The target was a DUF4219 domain-containing protein from Vitis vinifera.

Target sequence: MEPHQEGASIGRPPFLTGKNYSHWKVRMQYFLKMQSEKVWNAVEFGWSPPKVLDREGRPTHVIKPKLEWDRGDNEASENNARAMYSIFNAISTDEFRRIATCTSAKEAWDIL

Starting nanobody, numbered sequentially along the chain: EVQLVESGGGLVQAGGSLRLSCVASGIFASIDFMAWYRQPPGNERDWVATIFNKKIVTADSVKGRFTVSRDNAKNTLYLQMNSLEPEDTATYYCWDQLNYIWGQGTLVTVSS

The two are predicted to dock like this:
């Protein structure tokens, strides 16, 4: 097995020390934007699971089955997951308790 | 396609113990960011515990009695439940935060 260079590893996010949330948020925003603007958009605008559309193309209250997610649905979900992972990696266990039940990056961000 | 299968539920006397398993399978399966929930009969699904990498938090109602662990080689998340009480009776679900997928659930019945 030959060791070869993988793609560039993702750098570690800035760690939240103490209660300096606004300073940390500026650094975290920069970190997320450097991954992609779409990852930051998940924080800024939020994400929720895609819904089944009615005949007029409007979202219903029914969550689309995962197997029916199209490329855009999966990309949006992945961007939210990347944002969540970055935020959760950047905090202590005490802060983690505050956001442990969040399902979106925006939700976690707004709590901190 | 990621699938989660819970097992280990059953009928147990009050004061007893059970260990639940949640096996994650599929090409993108991961147990890095998972949670346990439970749904008592006729009630809403309640959060039990969340694990993110090395961080673990549990709900106050089960603190000290329930322990979360995992086996990375088997891609399996565990919930060790000790000192079980009748109010712990519920269907227990594992949840994958990164893939946004629920398992089918495993029923735990605690008799007095």
């Amino acid at each position: 097995m030959e060791p070869h260079q993988e793609g560039a590893s993702i750098g570690r996010p800035p760690f939240l020390t103490g209660k300096n949330y606004s300073h940390w948020k500026v650094r975290m925003q920069y970190f997320l934007k450097m991954q992609s603007e779409k990852v930051w958009n998940a924080v800024e605008f939020g994400w929720s699971p895609p819904k089944v559309l009615d005949r007029e193309g409007r979202p219903t209250h029914v969550i689309k089955p995962k197997l029916e997610w199209d490329r855009g649905d999966n990309e949006a979900s992945e961007n939210n997951a990347r944002a969540m992972y970055s935020i959760f990696n950047a905090i202590s266990t005490d802060e983690f308790r505050r956001i442990a039940t969040c399902t979106s990056a925006k939700e976690a961000w707004d709590i901190l | 396609e990621v699938q989660l299968v819970e097992s280990g539920g059953g009928l147990v006397q009050a004061g007893g113990s059970l260990r639940l398993s949640c096996v994650a399978s599929g090409i993108f399966a991961s147990i890095d960011f998972m949670a346990w929930y439970r749904q008592p009969p006729g009630n809403e699904r309640d959060w039990v515990a969340t694990i993110f990498n090395k961080k673990i938090v549990t709900a106050d109602s089960v603190k000290g009695r329930f322990t979360v662990s995992r086996d990375n080689a088997k891609n399996t998340l565990y919930l060790q439940m000790n000192s079980l009480e009748p109010e712990d009776t519920a269907t227990y679900y594992c949840w994958d935060q990164l893939n946004y997928i629920w398992g089918q659930g495993t029923l735990v019945t605690v008799s007095s």

All structures and outcomes here were computed, and none was checked by experiment.

## Variant 1: positions 32, 52 and 57

The nanobody received glutamate in place of Asp32 in CDR1 and, in CDR2, tyrosine in place of Phe52 and isoleucine in place of Val57. On the target, Asp32 had grazed Tyr85, Phe52 had nestled among Tyr85, Phe88, Asn89 and Phe96, and Val57 had rested on Phe96 and Arg97. The variant was far inferior by the score to its parent, the starting design. No reliable pose emerged, so no single mutation could be blamed.

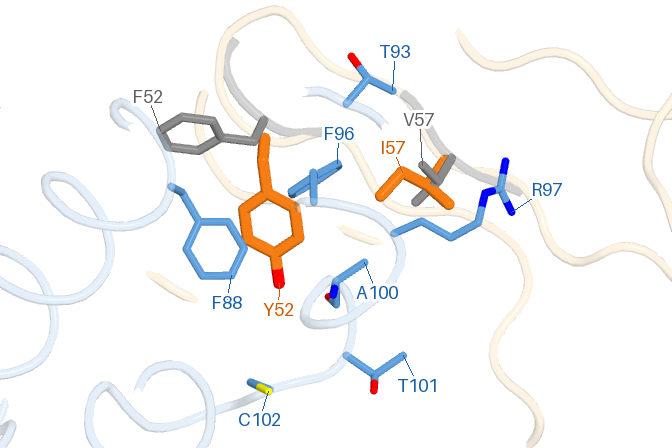
Tyr52 and Ile57 overlaid on the parent's pose near target Phe88, Phe96 and Arg97, with old side chains gray, new ones orange and target residues blue. The close-ups each come from a single predicted structure, whose polar contacts are dashed; the text follows the consensus of the predictions, so the two can differ.

## Variant 2: position 58

Valine went in place of Thr58, a CDR2 residue that only brushed target Arg97. The modelled interface was essentially unchanged, and the parent stayed. Valine made no consistent contact, suggesting a peripheral position.

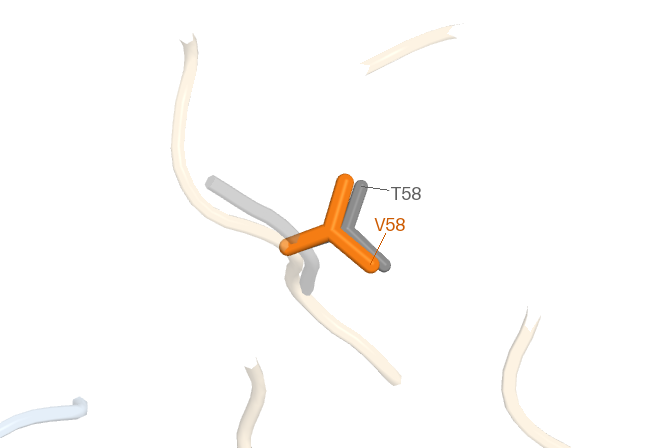
Valine in place of Thr58, with no target residue near enough to draw.

## Variant 3: positions 52 and 101

This variant had aspartate in place of Phe52, against the target's aromatic cluster, and tryptophan in place of Ile101, which grazed target Lys66 from CDR3. The modelled interface deteriorated sharply, and the nanobody could not be placed with confidence. Burying a carboxylate among aromatic rings was probably costly, though the tryptophan may have contributed.

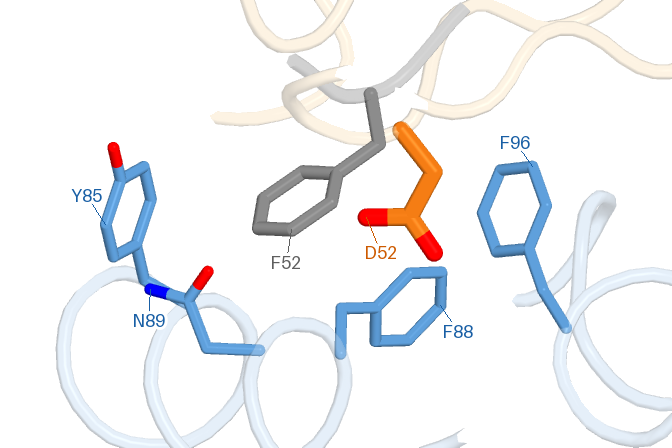
Asp52 overlaid on the parent's pose beside target Tyr85, Phe88, Asn89 and Phe96.

## Variant 4: positions 32, 33 and 52

Tyrosine in place of Phe52 returned, with asparagine in place of Asp32 and glycine in place of Phe33, whose ring had reached from CDR1 to target Met84 and Phe88. By the score, the result was far inferior. There was no dependable pose to inspect, but altering both rings that met target Phe88 may have undermined the packing there.

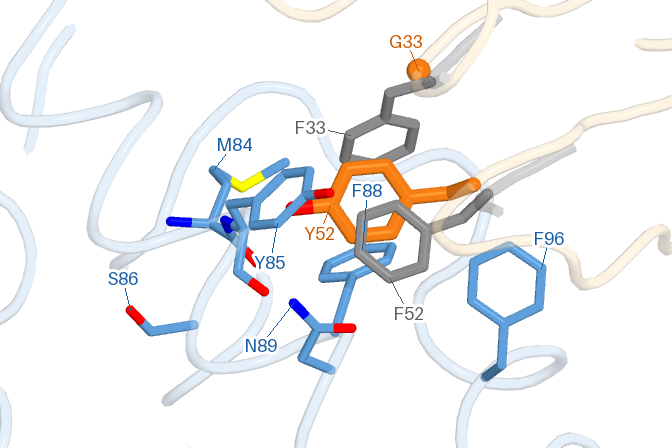
Tyr52 and Gly33 overlaid on the parent's pose near target Met84, Tyr85, Phe88 and Phe96.

## Variant 5: positions 32, 52 and 55

Glutamate in place of Asp32 and tyrosine in place of Phe52 were joined by tyrosine in place of Lys55. That CDR2 lysine had hydrogen-bonded to the target backbone at Phe88 and Ile91 and lain along Ser92 and Phe96. The modelled interface deteriorated badly, leaving the pose uncertain. Every variant with Tyr52 had now fared poorly, hinting that its hydroxyl fitted badly, although it was never tested alone.

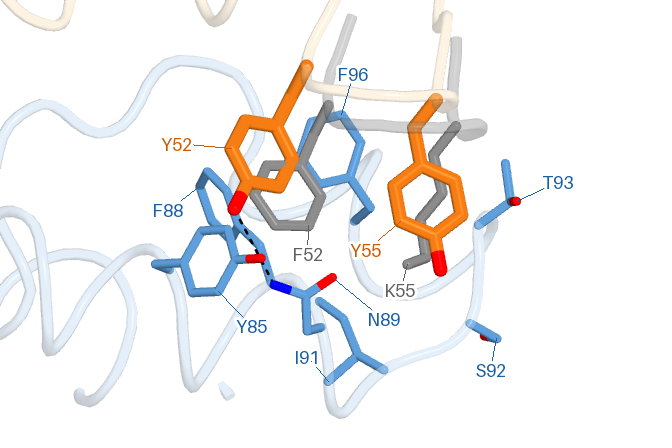
Tyr52 and Tyr55 with target residues including Phe88, Ile91, Ser92 and Phe96.

## Variant 6: positions 52, 55 and 97

Here glycine stood in place of Phe52, phenylalanine in place of Lys55 and leucine in place of Gln97. The glutamine, in CDR3, had touched target Met84 and hydrogen-bonded to the backbone of target Thr103. This combination was far inferior by the score and gave no trustworthy pose. Glycine probably left a cavity against the aromatic cluster, and neither of the other new side chains could form those hydrogen bonds.

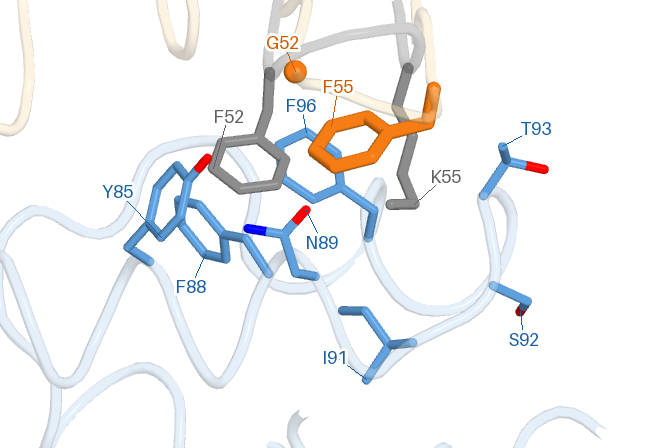
Phe55 and Gly52 with target residues including Tyr85, Phe88, Ser92 and Phe96.

## Variant 7: positions 52 and 57

Glutamate in place of Phe52 and tyrosine in place of Val57 changed two residues that both leaned on target Phe96. A large deterioration of the modelled interface followed, with no settled pose. Charge at 52, bulk at 57, or both could have been responsible.

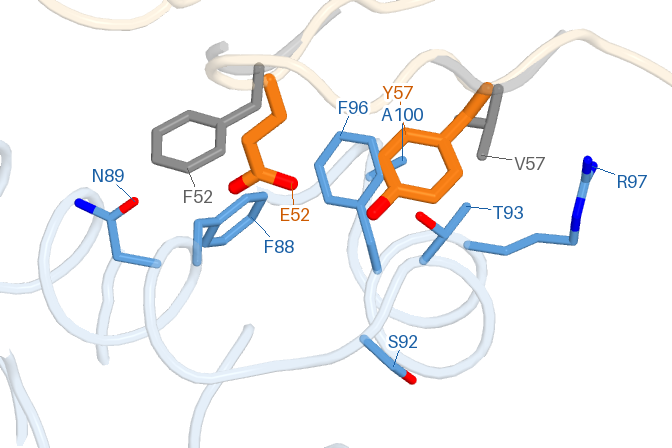
Glu52 and Tyr57 overlaid on the parent's pose near target Phe88, Phe96 and Arg97.

## Variant 8: positions 55 and 57

Asparagine went in place of Lys55, which had bonded to the target backbone, and alanine in place of Val57, which had rested on target Phe96 and Arg97. The variant was superior by the score and became the parent. Asn55 exchanged the backbone bonds for one to target Thr93 and still met Phe96, while Ala57 kept valine's partners. Nanobody Trp47 gained packing against target Ala100, and nanobody Gln97 against target Thr103. Smaller side chains may have let the surfaces settle closer, though neither mutation could be credited alone.

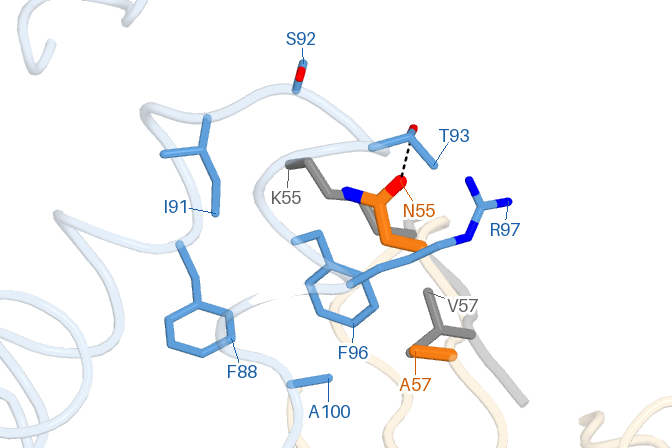
Asn55 and Ala57 with target residues including Thr93, Phe96, Arg97 and Ala100.

## Variant 9: positions 52, 56 and 100

The new parent took asparagine in place of Phe52, valine in place of Ile56 and isoleucine in place of Tyr100. Ile56 in CDR2 had skimmed target Phe96, while Tyr100 in CDR3 had lain against target Trp47, Pro49 and Trp69. The modelled interface deteriorated severely. No convincing pose remained, plausibly because aromatic packing was removed at two separate patches.

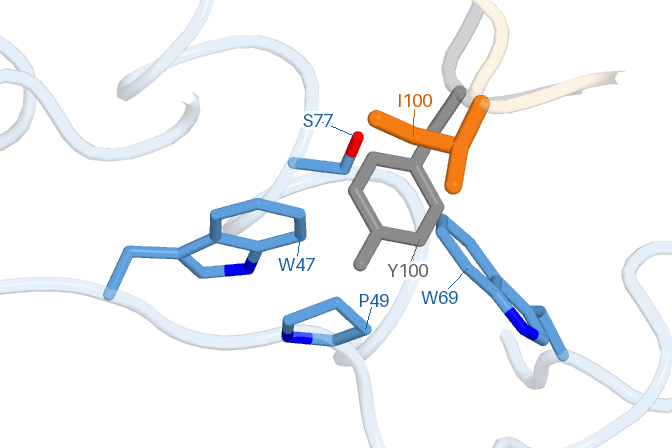
Isoleucine in place of Tyr100, with target Trp47, Pro49, Trp69 and Ser77.

## Variant 10: positions 55, 97 and 99

The mutations were methionine in place of Asn55, threonine in place of Gln97 and arginine in place of Asn99 in CDR3. The old residues had hydrogen-bonded to target Thr93, Thr103 and Lys66, respectively. The modelled interface improved, and all three were carried forward.

Met55 lay across target Ser92, Thr93 and Phe96. Thr97 only grazed target Met84 and Cys102, and Arg99 kept the Lys66 bond through its own backbone. Nanobody Asn53 gained a hydrogen bond to target Asn89, Leu98 shifted from target Tyr85 to Ala81, and Tyr100 lost target Trp69. Flexible, nonpolar methionine may have suited the edge of the aromatic cluster, but its contribution was not isolated.

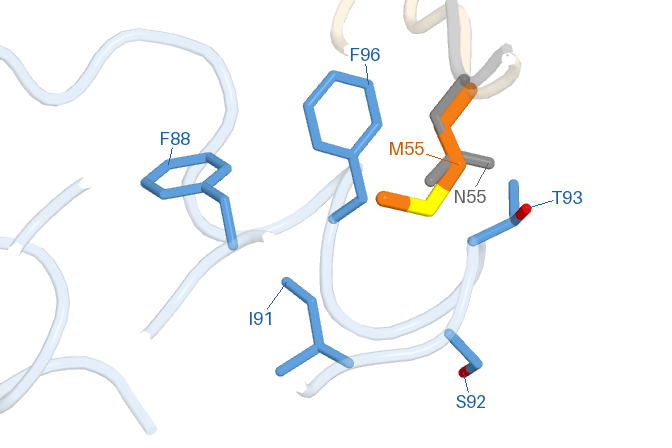
Methionine in place of Asn55, with target Phe88, Ile91, Ser92, Thr93 and Phe96.

## Variant 11: proline at 52

Proline in place of Phe52 was the sole mutation, removing the ring that met target Tyr85, Phe88, Asn89 and Phe96. It proved far inferior by the score and yielded no reliable pose. Proline probably could not fill the space, and may also have distorted CDR2.

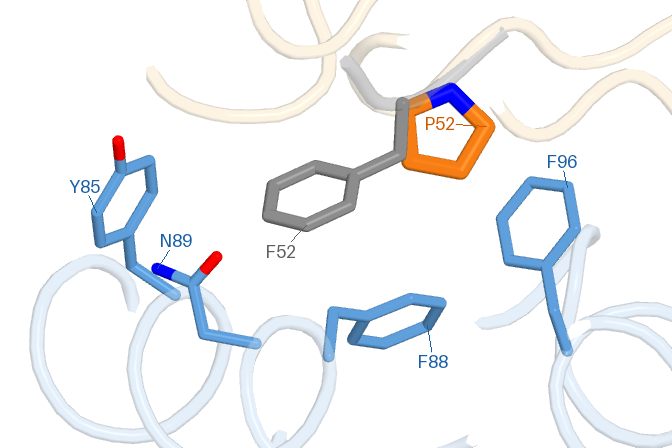
Pro52 overlaid on the parent's pose beside target Tyr85, Phe88, Asn89 and Phe96.

## Variant 12: leucine at 52

Leucine in place of Phe52 presented an aliphatic side chain to the same cluster. The modelled interface deteriorated, though less than with proline. Leucine retained the target's Tyr85, Phe88 and Phe96 but not Asn89. Nanobody Phe33 lost target Met84 and Met55 lost target Ser92, while CDR3 regained target Tyr85 and Trp69. Hydrophobicity apparently preserved the pose, with the larger, flat ring fitting better.

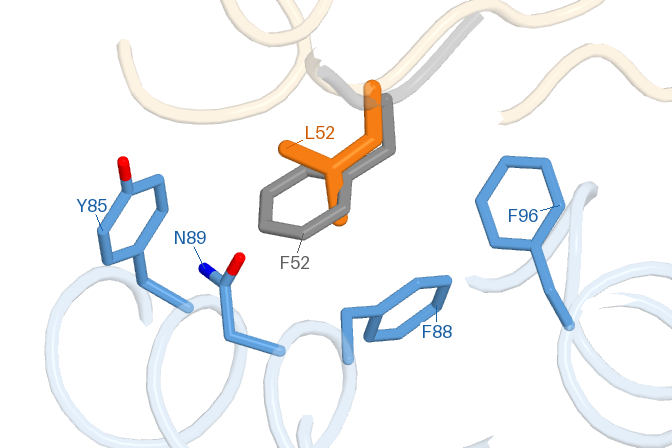
Leucine in place of Phe52, with target Tyr85, Phe88, Asn89 and Phe96.

## Variant 13: position 33

Isoleucine went in place of Phe33, which had contacted target Met84 and Phe88. Superior by the score, this variant became the parent. Ile33 kept only Phe88, nanobody Leu98 regained target Tyr85, and nanobody Asn53 lost its bond to target Asn89. A compact hydrophobic residue may have fitted more comfortably, but the contacts did not clearly explain the gain.

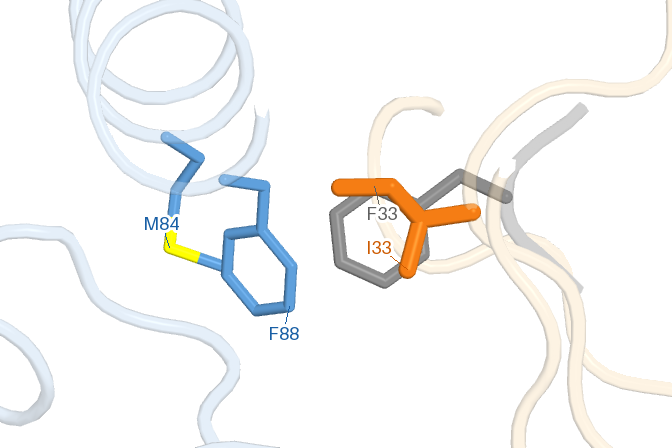
Isoleucine in place of Phe33, with target Met84 and Phe88.

## Variant 14: positions 50 and 99

Aspartate in place of Thr50 accompanied lysine in place of Arg99. Thr50, in CDR2, had sat against target Phe96 and Ala100 and hydrogen-bonded to the latter's backbone; the backbone of Arg99 had bonded to target Lys66. The modelled interface deteriorated greatly, with no credible pose. Aspartate was the likelier cause, since it brought charge to a largely nonpolar spot, whereas the lysine was conservative.

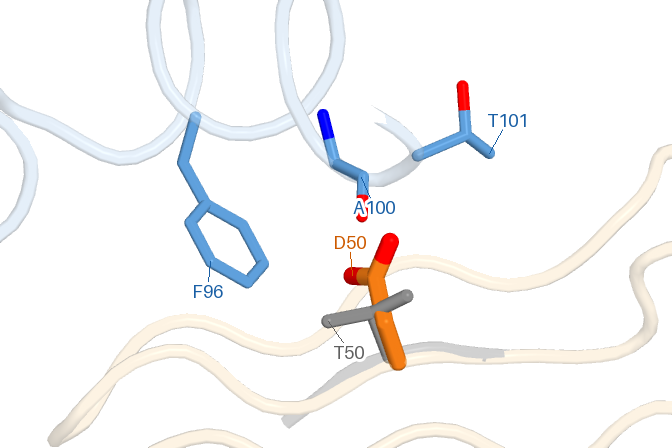
Asp50 overlaid on the parent's pose beside target Phe96, Ala100 and Thr101.

## Variant 15: position 56

Threonine was put in place of Ile56, which lightly touched target Thr93, Phe96 and Arg97. The variant was level with the parent by the score and was not kept. Threonine made the same glancing contacts, although nanobody Trp47 lost target Ala100. The side chain at 56 seemed to matter little.

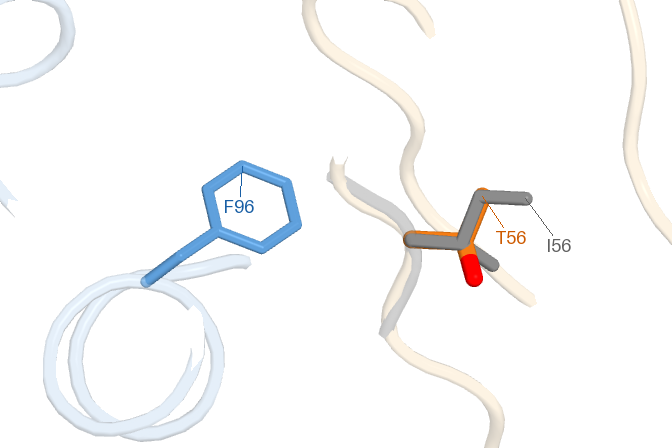
Threonine in place of Ile56, with target Phe96.

## Variant 16: positions 52 and 56

Arginine went in place of both Phe52, at the aromatic cluster, and Ile56, at its fringe. By the score this was far inferior. Arg52 still lay against target Phe88, Asn89 and Phe96 and even hydrogen-bonded to Asn89, but it lost target Tyr85, which nanobody Asp32 now met. The new bond probably did not repay the cost of partly burying a charge, though Arg56, still only in slight contact, could have contributed.

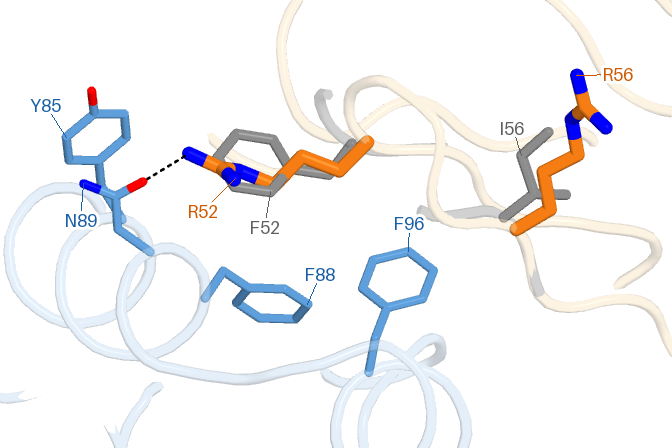
Arg52 and Arg56 with target Tyr85, Phe88, Asn89 and Phe96.

## Variant 17: positions 31 and 57

This variant had leucine in place of Ile31, a CDR1 residue without lasting target contact, and valine in place of Ala57, which met target Phe96 and Arg97. The modelled interface held about steady, and the parent remained. Leu31 stayed unengaged and Val57 kept the same partners, while nanobody Tyr100 regained target Trp69 and nanobody Trp47 lost target Ala100. Either small residue appeared acceptable at 57.

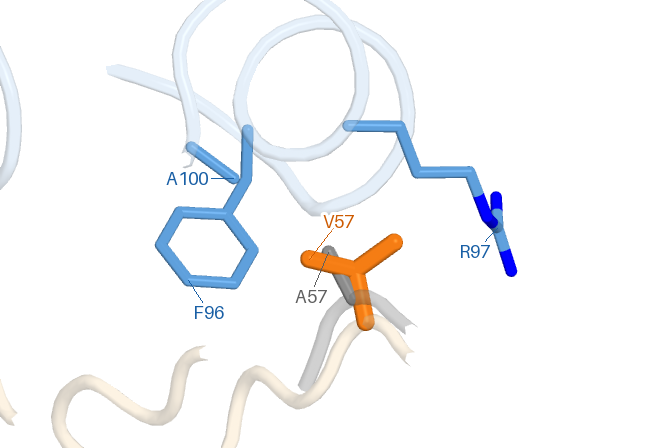
Valine in place of Ala57, with target Phe96, Arg97 and Ala100.

## Variant 18: positions 97 and 99

CDR3 received histidine in place of Thr97, which skimmed target Met84, Cys102 and Thr103, and tyrosine in place of Arg99, whose backbone bonded to target Lys66. The modelled interface deteriorated markedly. Yet His97 hydrogen-bonded to the backbone of target Cys102, and Tyr99 preserved the Lys66 bond. Target Tyr85 passed from nanobody Leu98 to Ile33, and nanobody Tyr100 regained target Trp69. These contacts did not account for so large a loss.

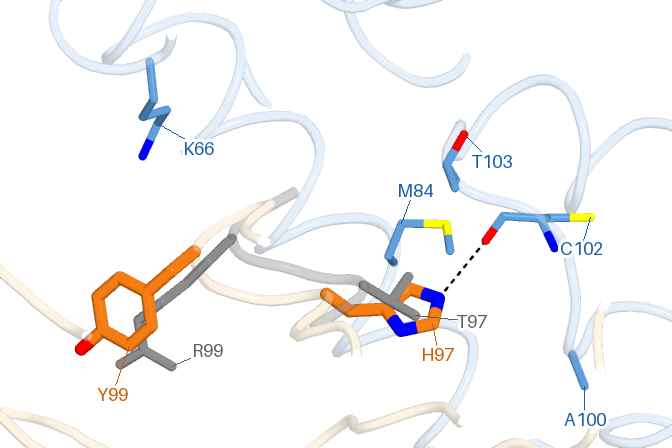
His97 and Tyr99 with target Lys66, Met84, Ala100, Cys102 and Thr103.

## What the predictions favored

Variant 13 was the best design, far superior to the start by the score and with a confidently predicted interface. It carried Ile33, Met55, Ala57, Thr97 and Arg99.

Final sequence: EVQLVESGGGLVQAGGSLRLSCVASGIFASIDIMAWYRQPPGNERDWVATIFNKMIATADSVKGRFTVSRDNAKNTLYLQMNSLEPEDTATYYCWDTLRYIWGQGTLVTVSS

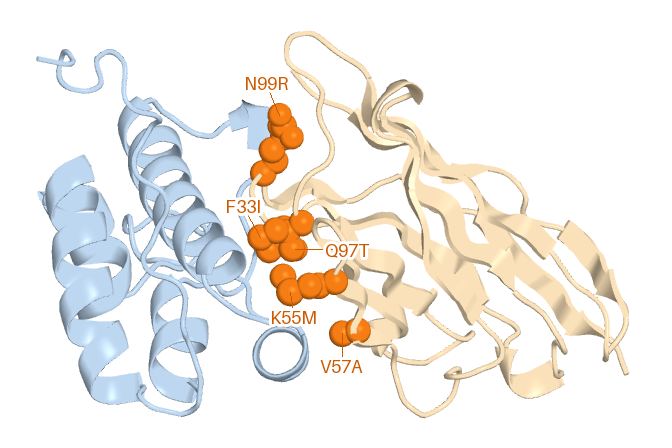
The final complex, with the target pale blue, the nanobody pale orange and side chains that differ from the start as orange spheres.

The predictions favored a largely nonpolar surface against the target's Tyr85, Phe88 and Phe96. On the nanobody, that meant phenylalanine at 52, isoleucine over phenylalanine at 33, and a small residue such as alanine or valine at 57. Methionine fitted at 55, though it arrived with other mutations. Nanobody Thr50 supplied a neutral hydrogen bond to the backbone of target Ala100, and framework Trp47 covered target Ala100 and Thr101.

In the favored CDR3, hydrophobic and aromatic side chains extended the interface: Trp95 met target Thr103, Leu98 met target Ala81 and Tyr85, and Tyr100 met target Trp47, Pro49 and Thr103. Ile101 and the backbone of Arg99 engaged target Lys66. Nanobody positions 31, 56 and 58 tolerated modest changes without benefit.

The clearest thing to avoid was replacing Phe52, since every variant that did so was inferior by the score. On the weaker evidence of combined mutations, the predictions also disfavored aspartate at 50 and the pairing of histidine at 97 with tyrosine at 99.